# Shaping a minibinder against mouse Ubiquitin D

A phenylalanine on a strand of mouse Ubiquitin D offered its aromatic ring to the first helix of an 84-residue, three-helix minibinder. All structures and binding outcomes here were predicted computationally, and none was measured in an experiment.

Target sequence: MASVRTCVVRSDQWRLMTFETTENDKVKKINEHIRSQTKVSVQDQILLLDSKILKPHRKLSSYGIDKETTIHLTLKVVKPSDEELPLFLVESKNEGQRHLLRVRRSSSVAQVKEMIESVTSVIPKKQVVNCNGKKLEDGKIMADYNIKSGSLLFLTTHCTGG

Starting binder: SPLKKEIRERMEFLREQMKALRKMMKKGMSEEEFRLIYRNLMSHMVEILELVEESGDKKLEKEAKKLLKELYSIAEEFNKMLKQ

Predicted starting complex, target first:
């Protein structure tokens, strides 16, 4: 009889999915089990063992997977479109406070700064907004900053001294 | 090396975002909010892991593994808060 292994897959929702596999099974077998249980396509699944991204065509044995191995599942962020994305505005001085903004990739930085003014009362001229390590600059659009669903925008103001 | 510098800058930015997320959790946040932000942070982490693999740098690999474990611990903390 082929050896049976128990793989535990954890998701970003902390659901545990337990699978039985054999030593000759490929990572793809786990992807397919996840698809059947969650309806998430194999292409959108990212499987991690420690710091390694598992490749579907490799055998489980090639990663040293044995009984009771924990594999983490995360999902690819959906392909970009021009639909509204939920972004979270964080003010550096307000611990844990955030504002939900609905922003399109085609939105101009100027438009986003007006949205920020409406929720924070900070005029655009005084706003310093950072996204993905880059300051938002007038004359650009949000696509230039690689925004995705759930991206954080960090707001500081010129008038906050030290 | 430009690649190693980029990796470290991305790690630093991810740490800033993780700190912000922990503060949001302390103030109270919905599961939907957490899921949106956490998935975005994991997307950044995956990009870092890809660059680290490209670099072949074992020291950066250890740092990335530690950072990934910290990110996992955030999800564990949030789930404990939901059960209370």
């Amino acid at each position: 009889m082929a050896s049976v292994r128990t793989c535990v897959v954890r998701s970003d929702q902390w659901r545990l999915m337990t699978f039985e596999t054999t030593e000759n099974d490929k990572v793809k077998k786990i992807n397919e089990h996840i698809r059947s249980q969650t309806k998430v396509s194999v292409q959108d699944q990212i499987l991690l063992l420690d710091s390694k991204i598992l490749k579907p065509h490799r055998k489980l044995s090639s990663y040293g997977i044995d009984k009771e191995t924990t594999i983490h599942l995360t999902l690819k962020v959906v392909k970009p479109s021009d639909e509204e994305l939920p972004l979270f505005l964080v003010e550096s001085k307000n611990e844990g406070q955030r504002h939900l903004l609905r922003v399109r990739r085609s939105s101009s930085v100027a438009q986003v700064k007006e949205m920020i003014e409406s929720v924070t009362s900070v005029i655009p001229k005084k706003q310093v907004v950072n996204c993905n390590g880059k300051k938002l600059e007038d004359g650009k659009i949000m696509a230039d900053y690689n925004i995705k669903s759930g991206s954080l925008l960090f707001l500081t103001t010129h008038c906050t001294g030290g | 090396s430009p690649l190693k510098k980029e990796i470290r800058e991305r790690m630093e930015f991810l740490r800033e975002q993780m700190k912000a997320l922990r503060k949001m959790m302390k103030k109270g946040m919905s599961e939907e909010e957490f899921r949106l932000i956490y998935r975005n942070l994991m997307s950044h982490m995956v990009e870092i892991l890809e660059l680290v693999e490209e670099s072949g740098d074992k020291k950066l690999e250890k740092e990335a593994k530690k950072l990934l474990k910290e990110l996992y611990s955030i999800a564990e903390e949030f789930n404990k808060m939901l059960k209370q």

At each step, a script made replacements in the template, meaning the best design so far, and the result was compared with that template. Replacements were carried forward only where stated.

## Step 1: F13N, E16I, L36I and K69N

On helix 1, F13 lay against target N132, G133 and F154, while E16 grazed F154. L36 on helix 2 met target P86 and F88, and K69 on helix 3 had no lasting partner.

These replacements made predicted binding stronger and entered the template. N13 hydrogen-bonded to the backbone of target N132 and I16 settled onto F154, although I36 made only light contact. A polar partner for the loop and a nonpolar one for the ring may have helped, but neither was tested alone.

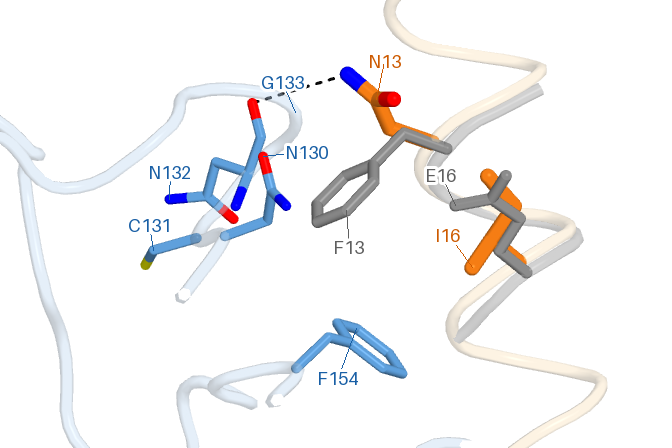
F13N and E16I near target N132, G133 and F154, with old side chains gray, new ones orange and target residues blue. Here and below, any dashes link polar atoms that lie close in one sampled model; a bond that most other predictions lack is treated as absent in the text.

## Step 2: I37M, N40H, L49S and Y72Q

On helix 2, I37 rested on target F88 and L152, N40 hydrogen-bonded to the S149 backbone and touched G150, and L49 met S51. Y72 on helix 3 leaned on target H72.

This binder was expected to bind far less avidly than the template. It could not be placed reliably on the target, leaving no contacts to explain the loss.

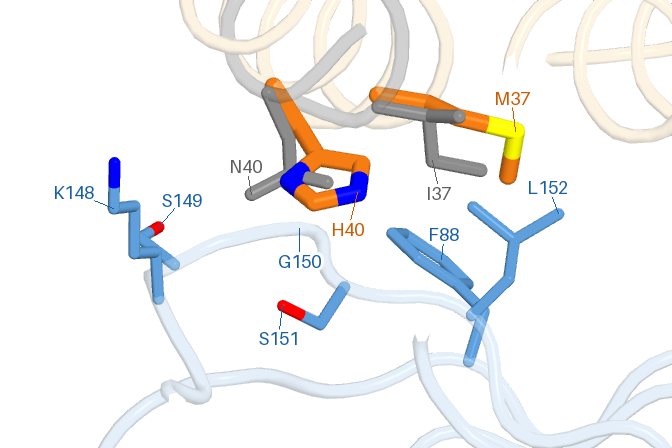
N40H and I37M near target F88, S149, G150 and L152.

## Step 3: A20V, I37V, Y38K and Y72E

A20 on helix 1 touched target F154, and Y38 on helix 2 brushed target D12. I37 still met target F88 and L152, and Y72 target H72.

Predicted affinity was compromised. K38 and E72 formed salt bridges to target D12 and R10 respectively, but E72 also approached the negative D12. V37 kept its partners and V20 gained some, while binder N13 and I16 lost theirs. Charge repulsion or a displaced helix 1 may have outweighed the new bridges.

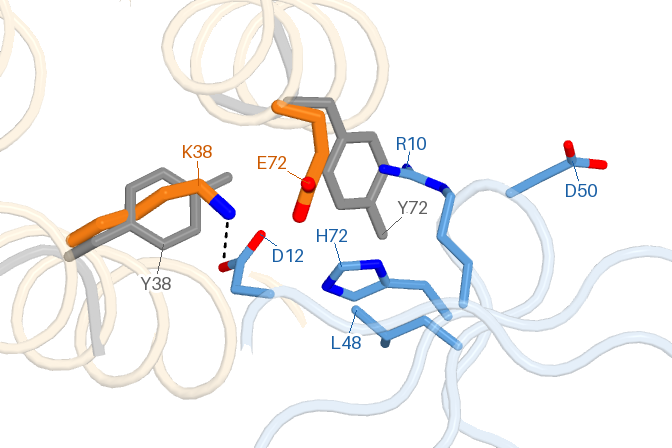
Y72E and Y38K near target R10, D12 and H72.

## Step 4: Q17V and L82N

Q17 on helix 1 lay across target L152 and F154, whereas L82 on helix 3 made no stable contact.

Per the model, the pair probably lowered affinity. V17 kept the same neighbours and N82 stayed free, while hydrogen bonds shifted elsewhere. The contacts gave no clear explanation, though both new residues favor helices less than those they replaced.

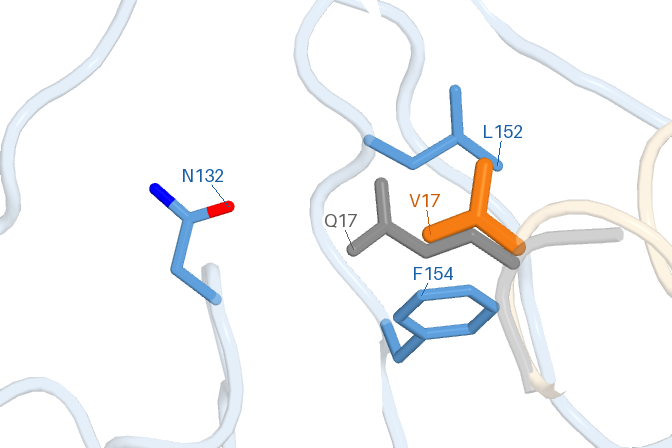
Q17V near target N132, L152 and F154.

## Step 5: M24F, S43Q and N79K

M24 on helix 1 sat against target G96, R98 and L152. S43 on helix 2 touched target V77, and N79 on helix 3 met target W14.

The set was expected to leave the complex about as stable. F24 additionally reached target V90, Q43 only skimmed the surface, and K79 stayed on W14. Small gains and losses may have cancelled.

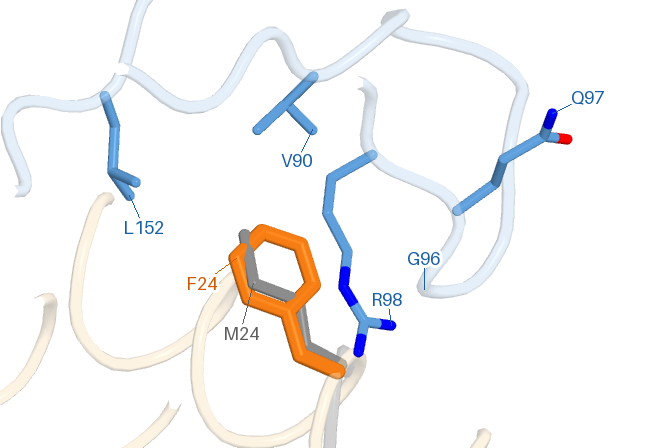
M24F near target V90, G96, R98 and L152.

## Step 6: Q17N and M24F

Binder Q17 and M24 shared target L152, with Q17 also touching F154 and M24 also touching G96 and R98.

The pair made modelled binding slightly stronger and joined the template. N17 kept its partners, F24 again reached target V90, and binder N40 and S43 gained hydrogen bonds to target S151 and K148. The ring plausibly covered the nonpolar patch better, but given step 5, it could not take the credit alone.

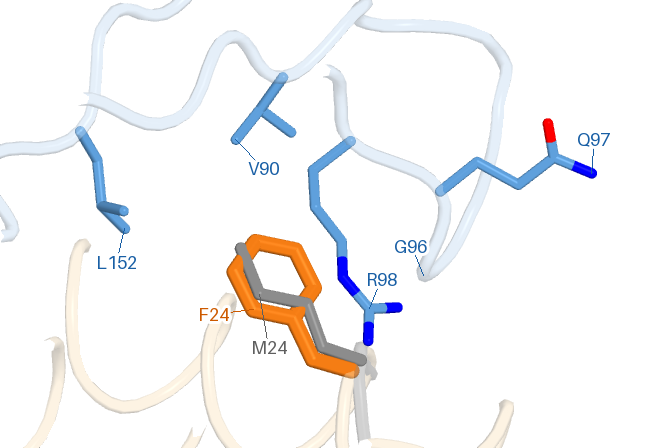
M24F beside target V90, G96, Q97, R98 and L152.

## Step 7: M29I and K62R

M29, in the loop after helix 1, grazed target R98. K62 on helix 3 had no regular partner.

This binder was predicted to bind about as avidly as the template. I29 sat more firmly on R98 and R62 remained free, suggesting that closer loop contact added little.

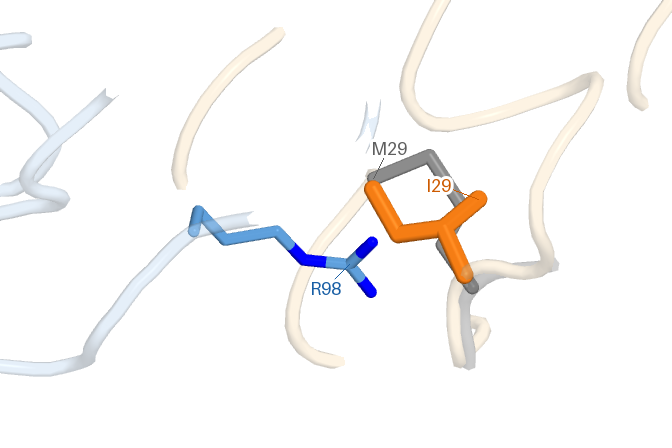
M29I near target R98.

## Step 8: A20T and H44N

A20 rested on target F154, and H44 on helix 2 lightly touched target N132 and K148.

Computed affinity was essentially unaltered. T20 added target V90 and L152, and N44 hydrogen-bonded to K148. However, binder N17 lost F154 and F24 lost L152, so threonine may simply have taken surface from its neighbours.

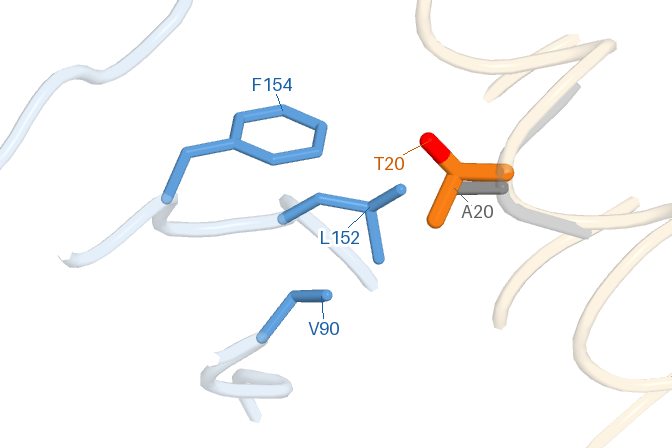
A20T near target V90, L152 and F154.

## Step 9: K19R and A20T

K19 on helix 1 had no persistent target contact, while A20 faced target F154.

Per the model, these replacements probably did not alter affinity. R19 found no partner, and T20 gained target V90 and L152 as binder N17 and F24 again gave ground, supporting the idea of an even trade.

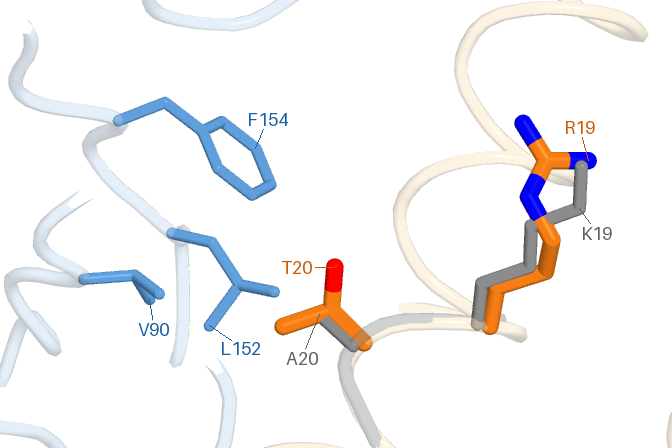
A20T and K19R, with target V90, L152 and F154.

## Step 10: F24Y, I37T, Y38H and A75Y

F24 covered target V90, G96, R98 and L152, and I37 spanned target F88 and L152. Y38 met target D12, and A75 on helix 3 touched target W14.

The set was expected to weaken the complex greatly. Y24 lost G96 and L152, while T37 and H38 kept only glancing contact. Y75 hydrogen-bonded to the D12 backbone. Bringing hydroxyl groups toward the nonpolar surface around L152 was a plausible cause, since burying them without partners is costly.

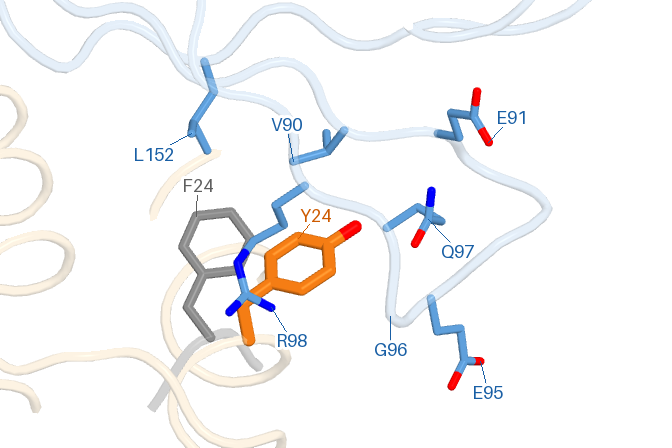
F24Y near target V90, E95, G96, R98 and L152.

## Step 11: K19R, A20T and R35F

R35 on helix 2 brushed target Q13, A20 met target F154, and K19 was unengaged.

The replacements made predicted binding no different overall. F35 lay against target D12 and W14, and T20 spread as before, but binder R39 lost its salt bridge to D12, perhaps offsetting the aromatic contact.

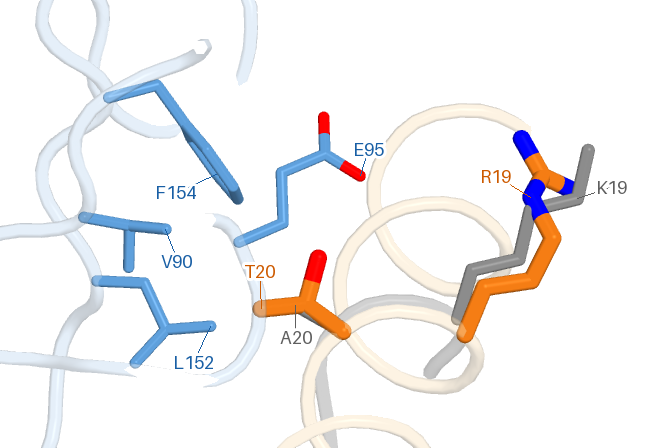
A20T and K19R, with target V90, E95, L152 and F154.

## Step 12: M29I, S43Q and K59R

S43 touched target V77 and hydrogen-bonded to K148. M29 skimmed target R98, and K59 on helix 3 had no consistent partner.

This binder was expected to hold on about as avidly as the template. I29 moved onto R98, and Q43 hydrogen-bonded to the V77 backbone instead of K148, apparently an equivalent exchange.

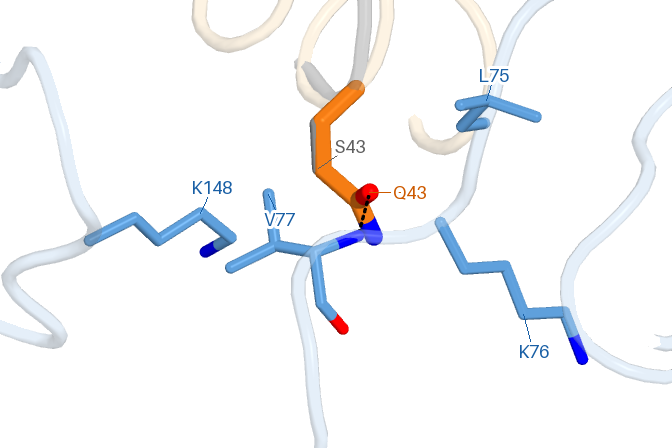
S43Q near target L75, K76, V77 and K148.

## Step 13: G28W, I37F and E76Y

The backbone of binder loop residue G28 hydrogen-bonded to target R98. I37 lay on target F88 and L152, and E76 on helix 3 met target W14.

Predicted affinity was severely compromised. Each new residue kept those contacts, yet helix 1 lost others, with N17 leaving target L152 and F154. The bulky F37 may have wedged the helix away, or losing glycine may have strained the loop.

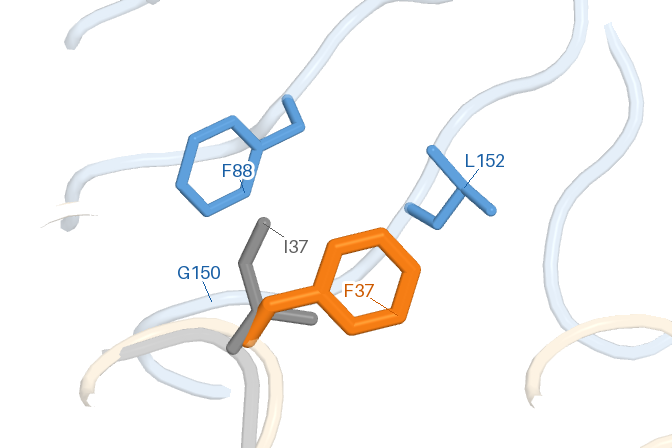
I37F near target F88, G150 and L152.

## Step 14: E63Q, A75K and E77D

Of these helix 3 residues, only A75 steadily touched the target, at W14.

Per the model, the replacements probably boosted affinity slightly, and they entered the template. K75 lay along target D12 and hydrogen-bonded to its backbone, while Q63 and D77 stayed free. Tyrosine had made the same contacts in step 10, so that bond guaranteed nothing. Lysine's positive charge may have suited the acidic D12, though its effect was not isolated.

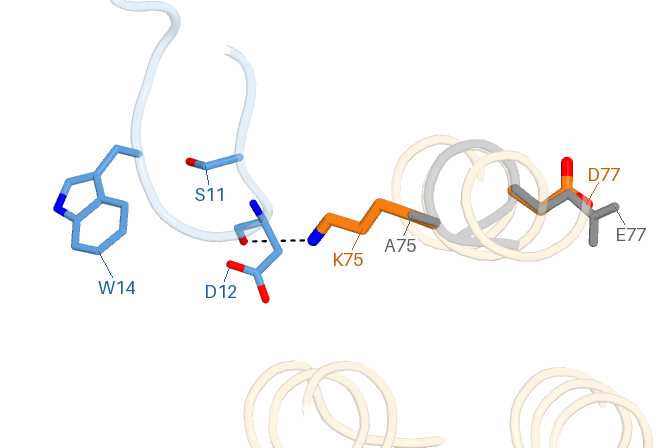
A75K and E77D, with target S11, D12 and W14.

## Step 15: M29I and S43Q

M29 still brushed target R98, and S43 still engaged target V77 and K148.

The pair was expected to leave the complex's strength roughly unchanged. I29 only grazed R98, and Q43 touched both serine's partners without the K148 hydrogen bond, which therefore seemed dispensable.

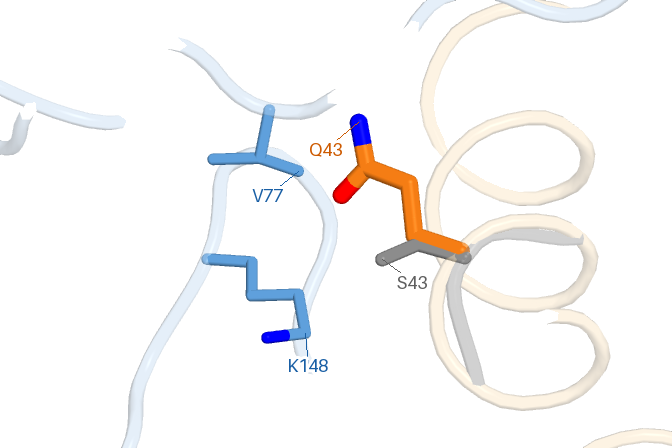
S43Q near target V77 and K148.

## Step 16: N17Q, M42T, S43N and H44N

N17 lay on target L152 and F154. Along helix 2, M42 met target T74, S43 engaged target V77 and K148, and H44 skimmed target N132 and K148.

The replacements made computed binding about the same. T42 stayed on T74, while Q17, N43 and N44 hydrogen-bonded to target N132, the L75 and V77 backbone, and K148 respectively. Binder R39 lost its salt bridge. The new bonds may have added little because exposed polar groups already bond well with water.

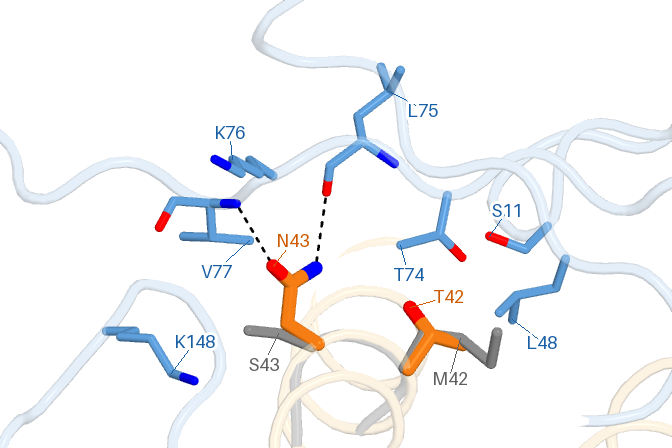
S43N and M42T near target T74, L75, V77 and K148.

## The resulting design

The best design came from step 14 and carried F13N, E16I, Q17N, M24F, L36I, E63Q, K69N, A75K and E77D. It was predicted to bind far better than the start, with moderate confidence in its interface.

Final binder: SPLKKEIRERMENLRINMKALRKFMKKGMSEEEFRIIYRNLMSHMVEILELVEESGDKKLEKQAKKLLNELYSIKEDFNKMLKQ

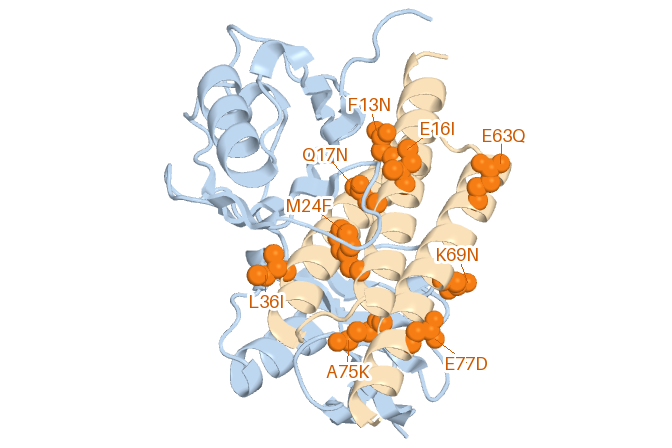
The final complex, with the target pale blue, the binder pale orange and side chains that differ from the start as orange spheres.

## What this target wanted from a binder

The predictions favored nonpolar cover for target F88, V90, L152 and F154, supplied by binder I16, A20, F24 and I37. Every design that replaced I37 fared worse, although each carried other replacements too.

Around that patch, the favored designs placed small polar residues, with binder N13 and N40 bonding to target loop backbones and N17 lying beside F154. Binder K23, E33, R39 and E47 paired with opposite charges on target E95, R98, D12 and K148. On helix 3, aromatic Y72 met target H72 and K75 reached target D12. Binder positions 29, 35 and 42 to 44 tolerated the replacements tried, without predicted gain.

With the caution that replacements always came in groups, the predictions favored avoiding polar or bulky residues at binder position 37, tyrosine at 24, tryptophan at 28, valine at 17 and a negative charge at 72, close to target D12.